User: The target is a response regulator from Gracilimonas, and the binder is a three-helix minibinder.
Target: MMSSKPVILYIDDEHINLFLFGRLMDKYFEVLTASSGPEGLRKLDEHPEIKVVITDLRMPKMDGLEFVEKAKSKFNDRPYLILSGFEKSDEVKEAIDEGLVQEYIQKPYSSEVVANRILESIPS
Starting binder: MRRRLADALRQVREQLRNVDIDELEEILEDLKEYMRKIEKKGGEDDDEESTERQMEQFRRFARVLEEILREKRRRQ

Folding the sequences together gives this model.
Amino acid sequence: MMSSKPVILYIDDEHINLFLFGRLMDKYFEVLTASSGPEGLRKLDEHPEIKVVITDLRMPKMDGLEFVEKAKSKFNDRPYLILSGFEKSDEVKEAIDEGLVQEYIQKPYSSEVVANRILESIPS
Amino acid sequence: MRRRLADALRQVREQLRNVDIDELEEILEDLKEYMRKIEKKGGEDDDEESTERQMEQFRRFARVLEEILREKRRRQ
């Protein structure tokens, strides 16, 4: 199995963010999107080829940390990253220390820098 | 919520500040095509209010892109 763009999943409840992330990352990845935590969980069920999961932190009903906890309880063989416009909270720092979240990336981002970090997170 | 949208638009403006004119033009054209597809699919979504809310967000986003393009073209 060689030479295809890795599949990634991005979760964010703001459709503007879904559109922009997908458009900026298109040349590096096949980008799947979800507008909620529950939709993200369904996408993981439907798409075992997803290599990396990236989630916004603040979302209504199921926030990014709750999403990662639920997702990782079933899909723990791939990395989970947070992409957020807010400062890293103590709760997020703890999630990283426990290995729940692999990396926190703050918005705004360079698409090239974020793409490289996502690529580096894929297990070899 | 209007506060969340305003925050999202501000973040997007900051995100796009250093993107070149040609790529911004492509993003704007892609956004307009995406909006047109959403508008034509207006029977599949069970919630017409949600669809209209999404379209308003994308119209605001398109205006931000157009403003950035105007600013960049003037500095050339």
The structures and the outcomes here are all computed; no effect has been checked in the lab. The first mutant carries two mutations, L9->K in helix 1 and D30->L in helix 2. What do the original residues do, and how does the mutant fare?

Model: Binder L9 rests against target I16, and binder D30 forms a salt bridge with target R23. The double mutant is predicted to destabilize the complex strongly, so the starting design stays the incumbent. K9 finds no lasting partner on the target, while L30 still touches R23 but without the salt bridge. Binder V12 also loses L20, and binder E26 loses its own salt bridge with R23. A likely reason is that a greasy contact and a negative charge disappear together; the predictions can't say which matters more.

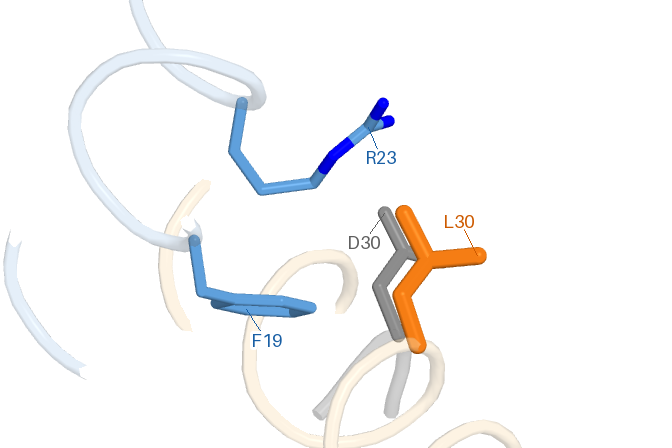
Close-up of D30->L near target F19 and R23, with the old side chain in gray, the new one in orange and the target's residues in blue. These views use one predicted model apiece and draw its polar contacts as dashes; the discussion ignores those that don't recur across predictions.

User: Next, E29->P in helix 2 and F61->M in helix 3. What were those two residues touching?

Model: E29 has no steady contact with the target. F61 lies against target I16, F19 and L20, a greasy patch. This mutant ranks higher than the starting design, so P29 and M61 are carried forward in the new incumbent. M61 keeps all three of F61's contacts, P29 still touches nothing, and binder E23 gains a salt bridge with target R23. That extra charge pairing may contribute, but the contacts don't show which mutation brings the gain.

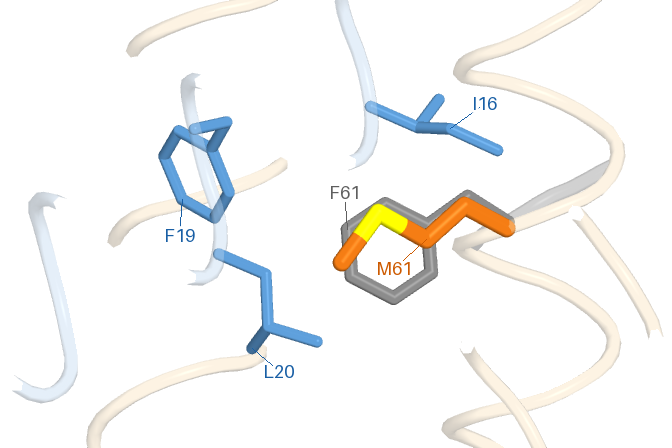
Close-up of F61->M beside target I16, F19 and L20.

User: Now two changes in helix 1, V12->L and Q15->I. Q15 looks busy; what does it do?

Model: It touches target L20, L24, P108 and Y109, and its side chain hydrogen-bonds to the backbone of Y109. V12 sits against I16 and L20. The mutant is predicted to bind about as well as the incumbent, which stays in place. L12 keeps both of V12's contacts. I15 holds on to L20, P108 and Y109 but gives up L24 and the hydrogen bond. Perhaps the greasy contacts that remain make up for the lost polar one.

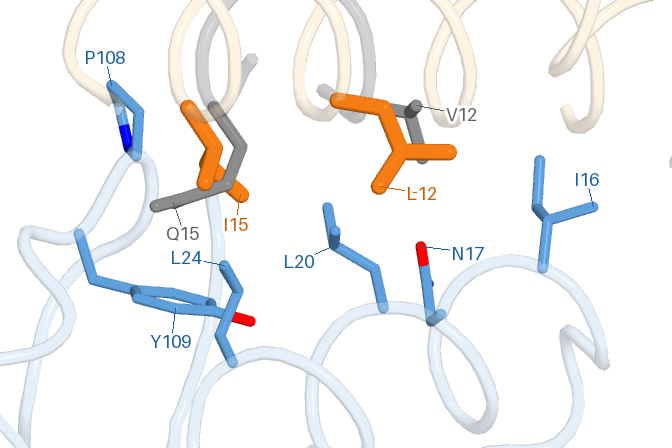
Close-up of V12->L and Q15->I around target I16, N17, L20, L24, P108 and Y109.

User: Three mutations at once: N18->I at the end of helix 1, Y34->H in helix 2 and Q54->I in helix 3. What do they replace?

Model: N18 touches target P108, Y34 lies on F19, and Q54 both touches and hydrogen-bonds to H15. The triple mutant is predicted to stabilize the complex, and I18, H34 and I54 join P29 and M61 in the incumbent. I18 reaches Y109 as well as P108, H34 stays on F19, and I54 keeps touching H15 without the hydrogen bond. The E23 salt bridge with R23 is lost. The wider greasy contact of I18 is a plausible contributor, though no mutant tests the three changes separately.

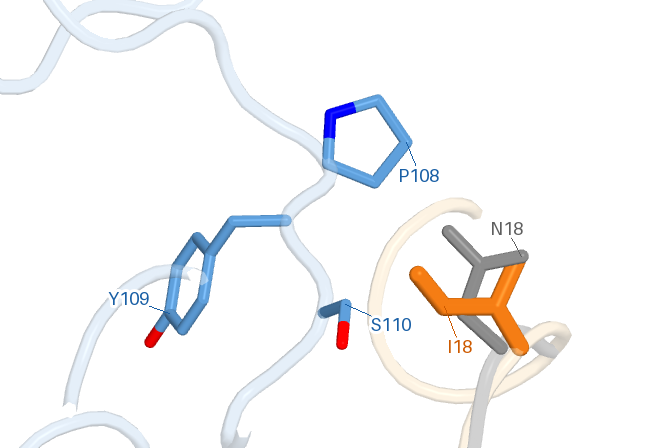
Close-up of N18->I near target P108, Y109 and S110.

User: What about E14->N in helix 1, with E26->L and D30->E in helix 2?

Model: E14 touches target P108, while E26 and D30 each form a salt bridge with target R23. The predicted effect is negligible, and the incumbent stands. N14 makes only a faint contact with P108 and L26 has no steady one, but E30 keeps the salt bridge with R23. One acidic partner for that arginine may be enough here.

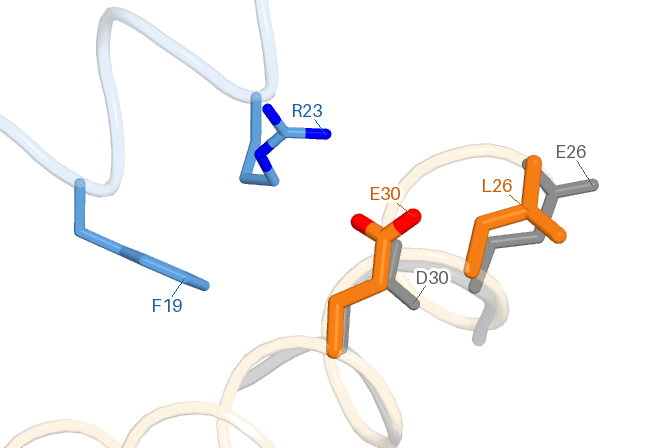
Close-up of E26->L and D30->E facing target F19 and R23.

User: And E14->A together with V19->I, in the loop after helix 1?

Model: E14 again starts out against P108, and V19 touches target L24. This mutant ranks level with the incumbent, which is kept. A14 still meets P108 and I19 still meets L24. The unchanged contacts fit the unchanged rank, and E14's charge has no evident partner on the target to lose.

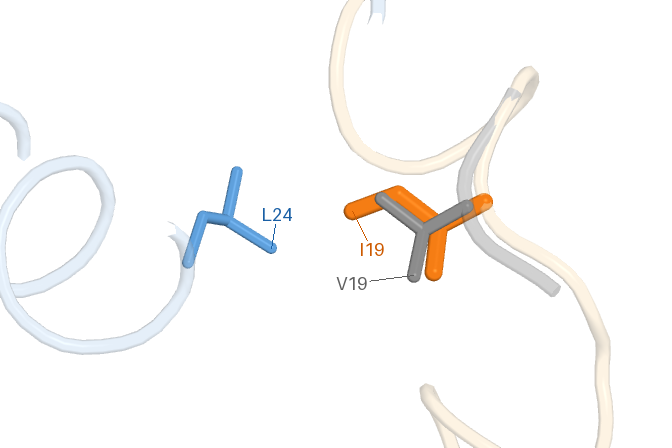
Close-up of V19->I beside target L24.

User: M1->S at the start of the chain and F58->H in helix 3. Does either residue matter much?

Model: M1 has no steady target contact, but F58 touches H15, I16 and F19. Even so, the pair is predicted to leave binding essentially unchanged, and the incumbent remains. H58 keeps H15 and I16 and lets go of F19. Histidine is also aromatic, which may let it stand in for much of what phenylalanine does.

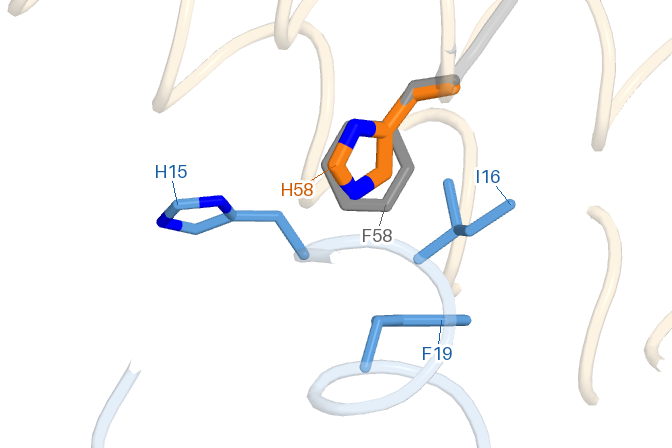
Close-up of F58->H near target H15, I16 and F19.

User: Another triple: Q11->L and V12->Q in helix 1, and I54->R in helix 3.

Model: Q11 has only faint contact with target G85, F86 and K107; V12 sits on I16 and L20; I54 touches H15. The mutant is predicted to bind worse than the incumbent, which holds its place. L11 settles on G85, and R54 stays on H15. Q12 keeps I16 and hydrogen-bonds to N17, but loses L20. Elsewhere, binder A8 loses target E14, L9 loses I16 and Q15 loses L24. A polar side chain at 12 probably suits the greasy I16 and L20 poorly, but the three mutations can't be told apart.

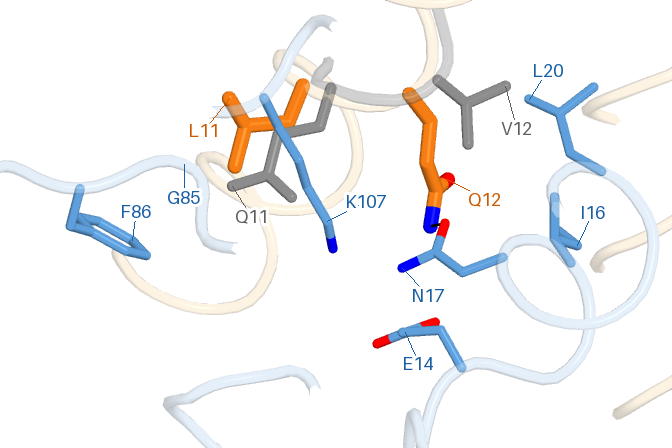
Close-up of Q11->L and V12->Q around target E14, I16, N17, L20, G85, F86 and K107.

User: Q15->M and L16->H, neighbours in helix 1?

Model: Q15 has its four contacts and the hydrogen bond to Y109's backbone; L16 lies on L20. Together the changes bring a large predicted loss, and the incumbent is retained. M15 touches only L20, H16 has no steady contact, and V12 drops both I16 and L20. New contacts appear, a salt bridge from binder R4 to target D56 and A8 against I16, without rescuing the rank. Histidine is more polar than leucine, so it may be a poor match for L20, though M15 could share the blame.

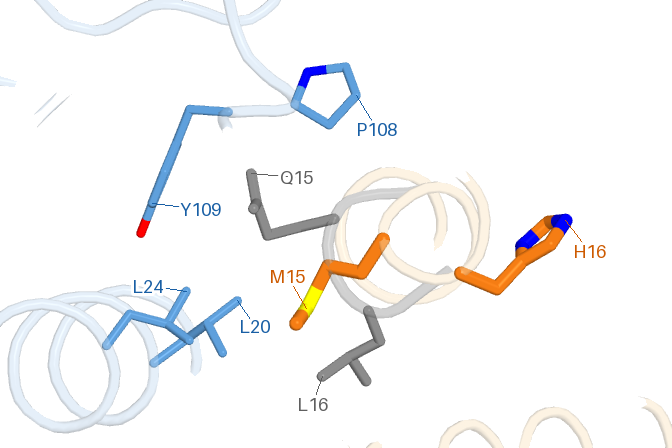
Close-up of Q15->M and L16->H near target L20, L24, P108 and Y109.

User: F58->H again, this time with R74->A near the end of helix 3?

Model: F58 has the same three partners, H15, I16 and F19, and R74 has no steady one. The mutant is predicted to be on a par with the incumbent, which continues. H58 once more keeps H15 and I16 but not F19, and A74 touches nothing. The F19 contact from this position seems dispensable, perhaps because other binder residues also cover F19.

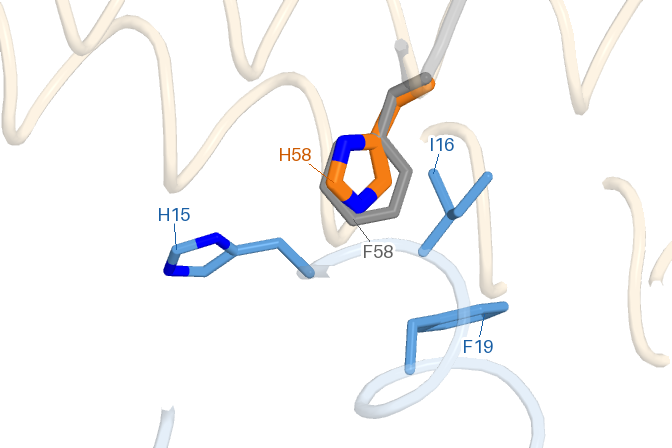
Close-up of F58->H with target H15, I16 and F19.

User: Does a greasy residue at 14 change things? Take E14->I with V19->L.

Model: The residues being replaced touch P108 and L24, respectively. There is no real predicted difference, so the incumbent is unchanged. I14 and L19 keep those contacts, but I18 loses both P108 and Y109. Any benefit from a greasier residue 14 may be offset by that loss.

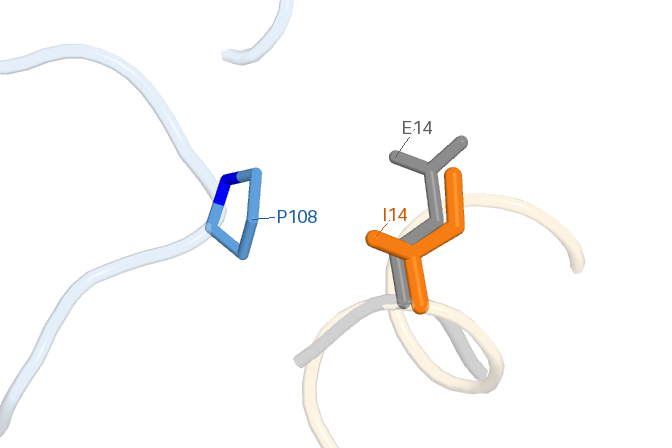
Close-up of E14->I beside target P108.

User: Then E14->A with V19->T, which puts a more polar residue in the loop?

Model: The starting contacts are the same, E14 to P108 and V19 to L24. The mutant ranks about equal to the incumbent, which stays. A14 remains on P108, T19 has just a slight hold on L24, and E26 loses its salt bridge with R23. The L24 contact from position 19 probably counts for little.

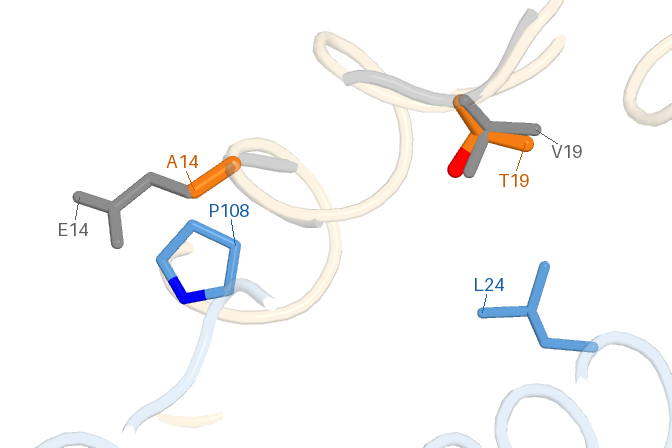
Close-up of E14->A and V19->T near target L24 and P108.

User: R4->E reverses a charge in helix 1, and D30->E comes with it. What is at stake?

Model: R4 forms a salt bridge with target D13 and touches P60; D30 pairs with R23. The predicted change is again too small to matter, and the incumbent persists. E4 has only a weak contact with target E14, while E30 keeps the salt bridge with R23. Binder E23 gains one with R23 too, and the side chain of Q57 hydrogen-bonds to the backbone of H15. Those gains may compensate for placing a negative charge near acidic D13 and E14.

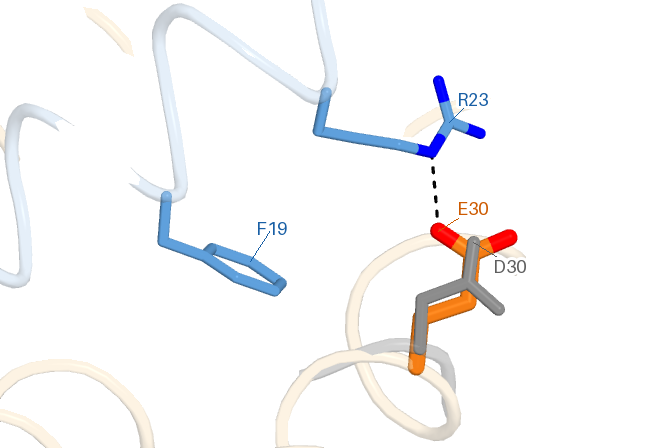
Close-up of D30->E facing target F19 and R23.

User: Next, A8->L in helix 1 and I54->V in helix 3?

Model: A8 touches target E14, and I54 touches H15. This mutant is predicted to match the incumbent, which is kept. L8 adds I16 to its E14 contact, and V54 stays on H15, but L9 loses I16 and V12 loses L20. The larger residue 8 seems to trade greasy contacts rather than add to them.

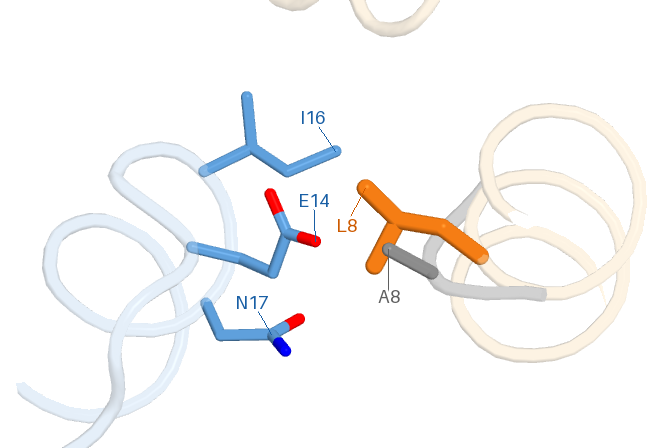
Close-up of A8->L near target E14, I16 and N17.

User: V19->I with M61->V, which shortens a carried-forward side chain?

Model: V19 touches L24, and M61 covers I16, F19 and L20. The predicted ranking hardly moves, and the incumbent keeps its place. I19 stays on L24, but V61 reaches only I16. Q57 gains I16, while L9 loses it and Q15 loses L24. Valine's smaller size likely explains the narrower reach, but the contacts don't explain why the rank holds.

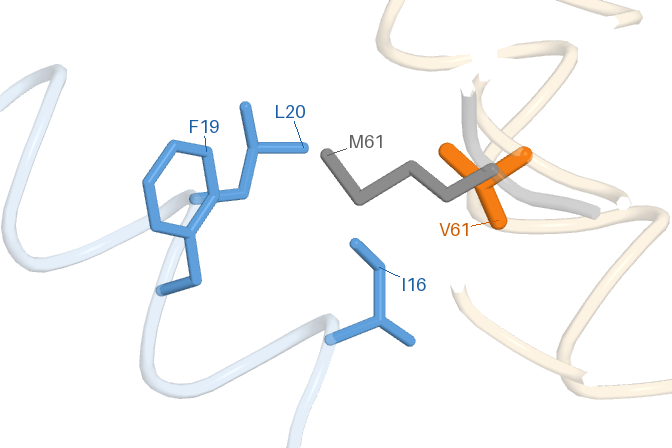
Close-up of M61->V beside target I16, F19 and L20.

User: Two tyrosines in helix 1, Q11->Y and Q15->Y, plus D30->Q in helix 2?

Model: Q11 makes faint contacts with G85, F86 and K107. Q15 has its four contacts and its hydrogen bond, and D30 its salt bridge with R23. The triple mutant ranks far lower, and the incumbent survives. Y11 does gain contacts with G85 and K107 and a hydrogen bond to G85's backbone. Y15 touches L20, K107, P108 and Y109, but loses L24 and the hydrogen bond. Q30 only touches R23, E26 loses its salt bridge there, L16 loses L20 and I18 loses P108. Neutral glutamine can't replace D30's charge, which may be part of the problem; the bulky tyrosines may be another.

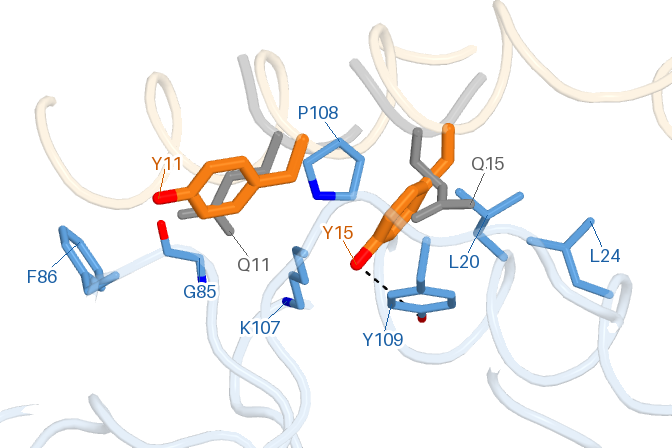
Close-up of Q11->Y and Q15->Y around target L20, L24, G85, F86, K107, P108 and Y109.

User: And L16->M in helix 1 with Q57->N in helix 3?

Model: L16 lies on L20, and Q57 has slight contact with E14, H15 and I16. The mutant is predicted to perform much like the incumbent, which is not replaced. M16 keeps L20, and N57 keeps faint contact with E14 and I16. A8 gains I16, Q11 gains contact and a hydrogen bond with K107, and V12 loses I16. Methionine is also greasy, which may be why it is tolerated at 16.

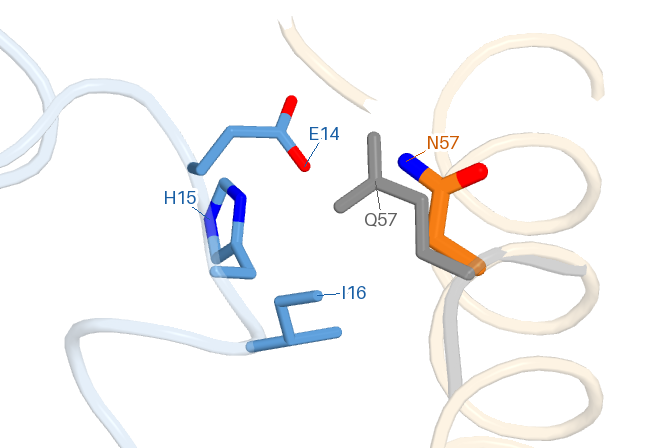
Close-up of Q57->N near target E14, H15 and I16.

User: So which design comes out on top, and what does it contain?

Model: The last incumbent, with E29->P, F61->M, N18->I, Y34->H and Q54->I. It ranks higher than the starting design, and its modelled interface is confident.
Final binder: MRRRLADALRQVREQLRIVDIDELEEILPDLKEHMRKIEKKGGEDDDEESTERIMEQFRRMARVLEEILREKRRRQ

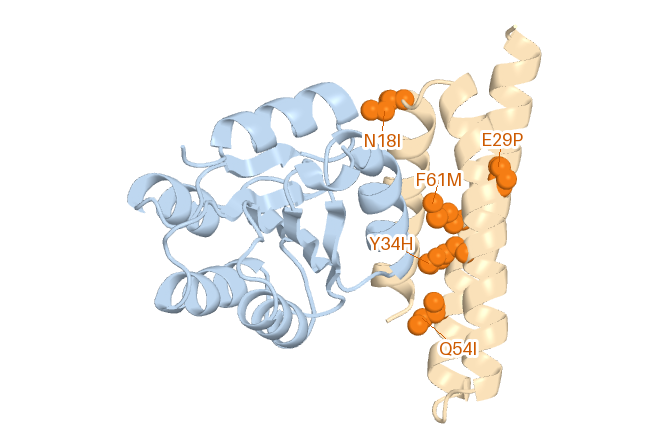
The whole final complex, with the target in pale blue, the binder in pale orange and the side chains that differ from the start as orange spheres.

User: What does this target want from a binder?

Model: The predictions favor a greasy face on helices 1 and 3 covering target I16, F19 and L20. Binder L9, V12, L16, F58 and M61 supply it. Leucine works at 12 and methionine at 16, histidine is tolerated at 58, and valine at 61. Lysine at 9, glutamine at 12 and histidine at 16 appear only in mutants that rank lower, always with other changes, so avoiding them is sensible but not proven.

Facing target R23, they favor an acidic residue at 30: glutamate does as well as aspartate, while both mutants without a charge there rank far lower, again with other changes. E26 looks less essential while 30 stays acidic.

Near P108 and Y109, I18 belongs to a better-ranked set. Q15 can become isoleucine, but methionine and tyrosine occur only in much poorer combinations. At 54, isoleucine or valine suits H15, while arginine is doubtful.

Positions 14 and 19 accept every change tried, so they are better places to adjust other properties than to seek stronger predicted binding. New contacts alone are a poor guide: the tyrosine mutant gains several and is still predicted to bind much worse.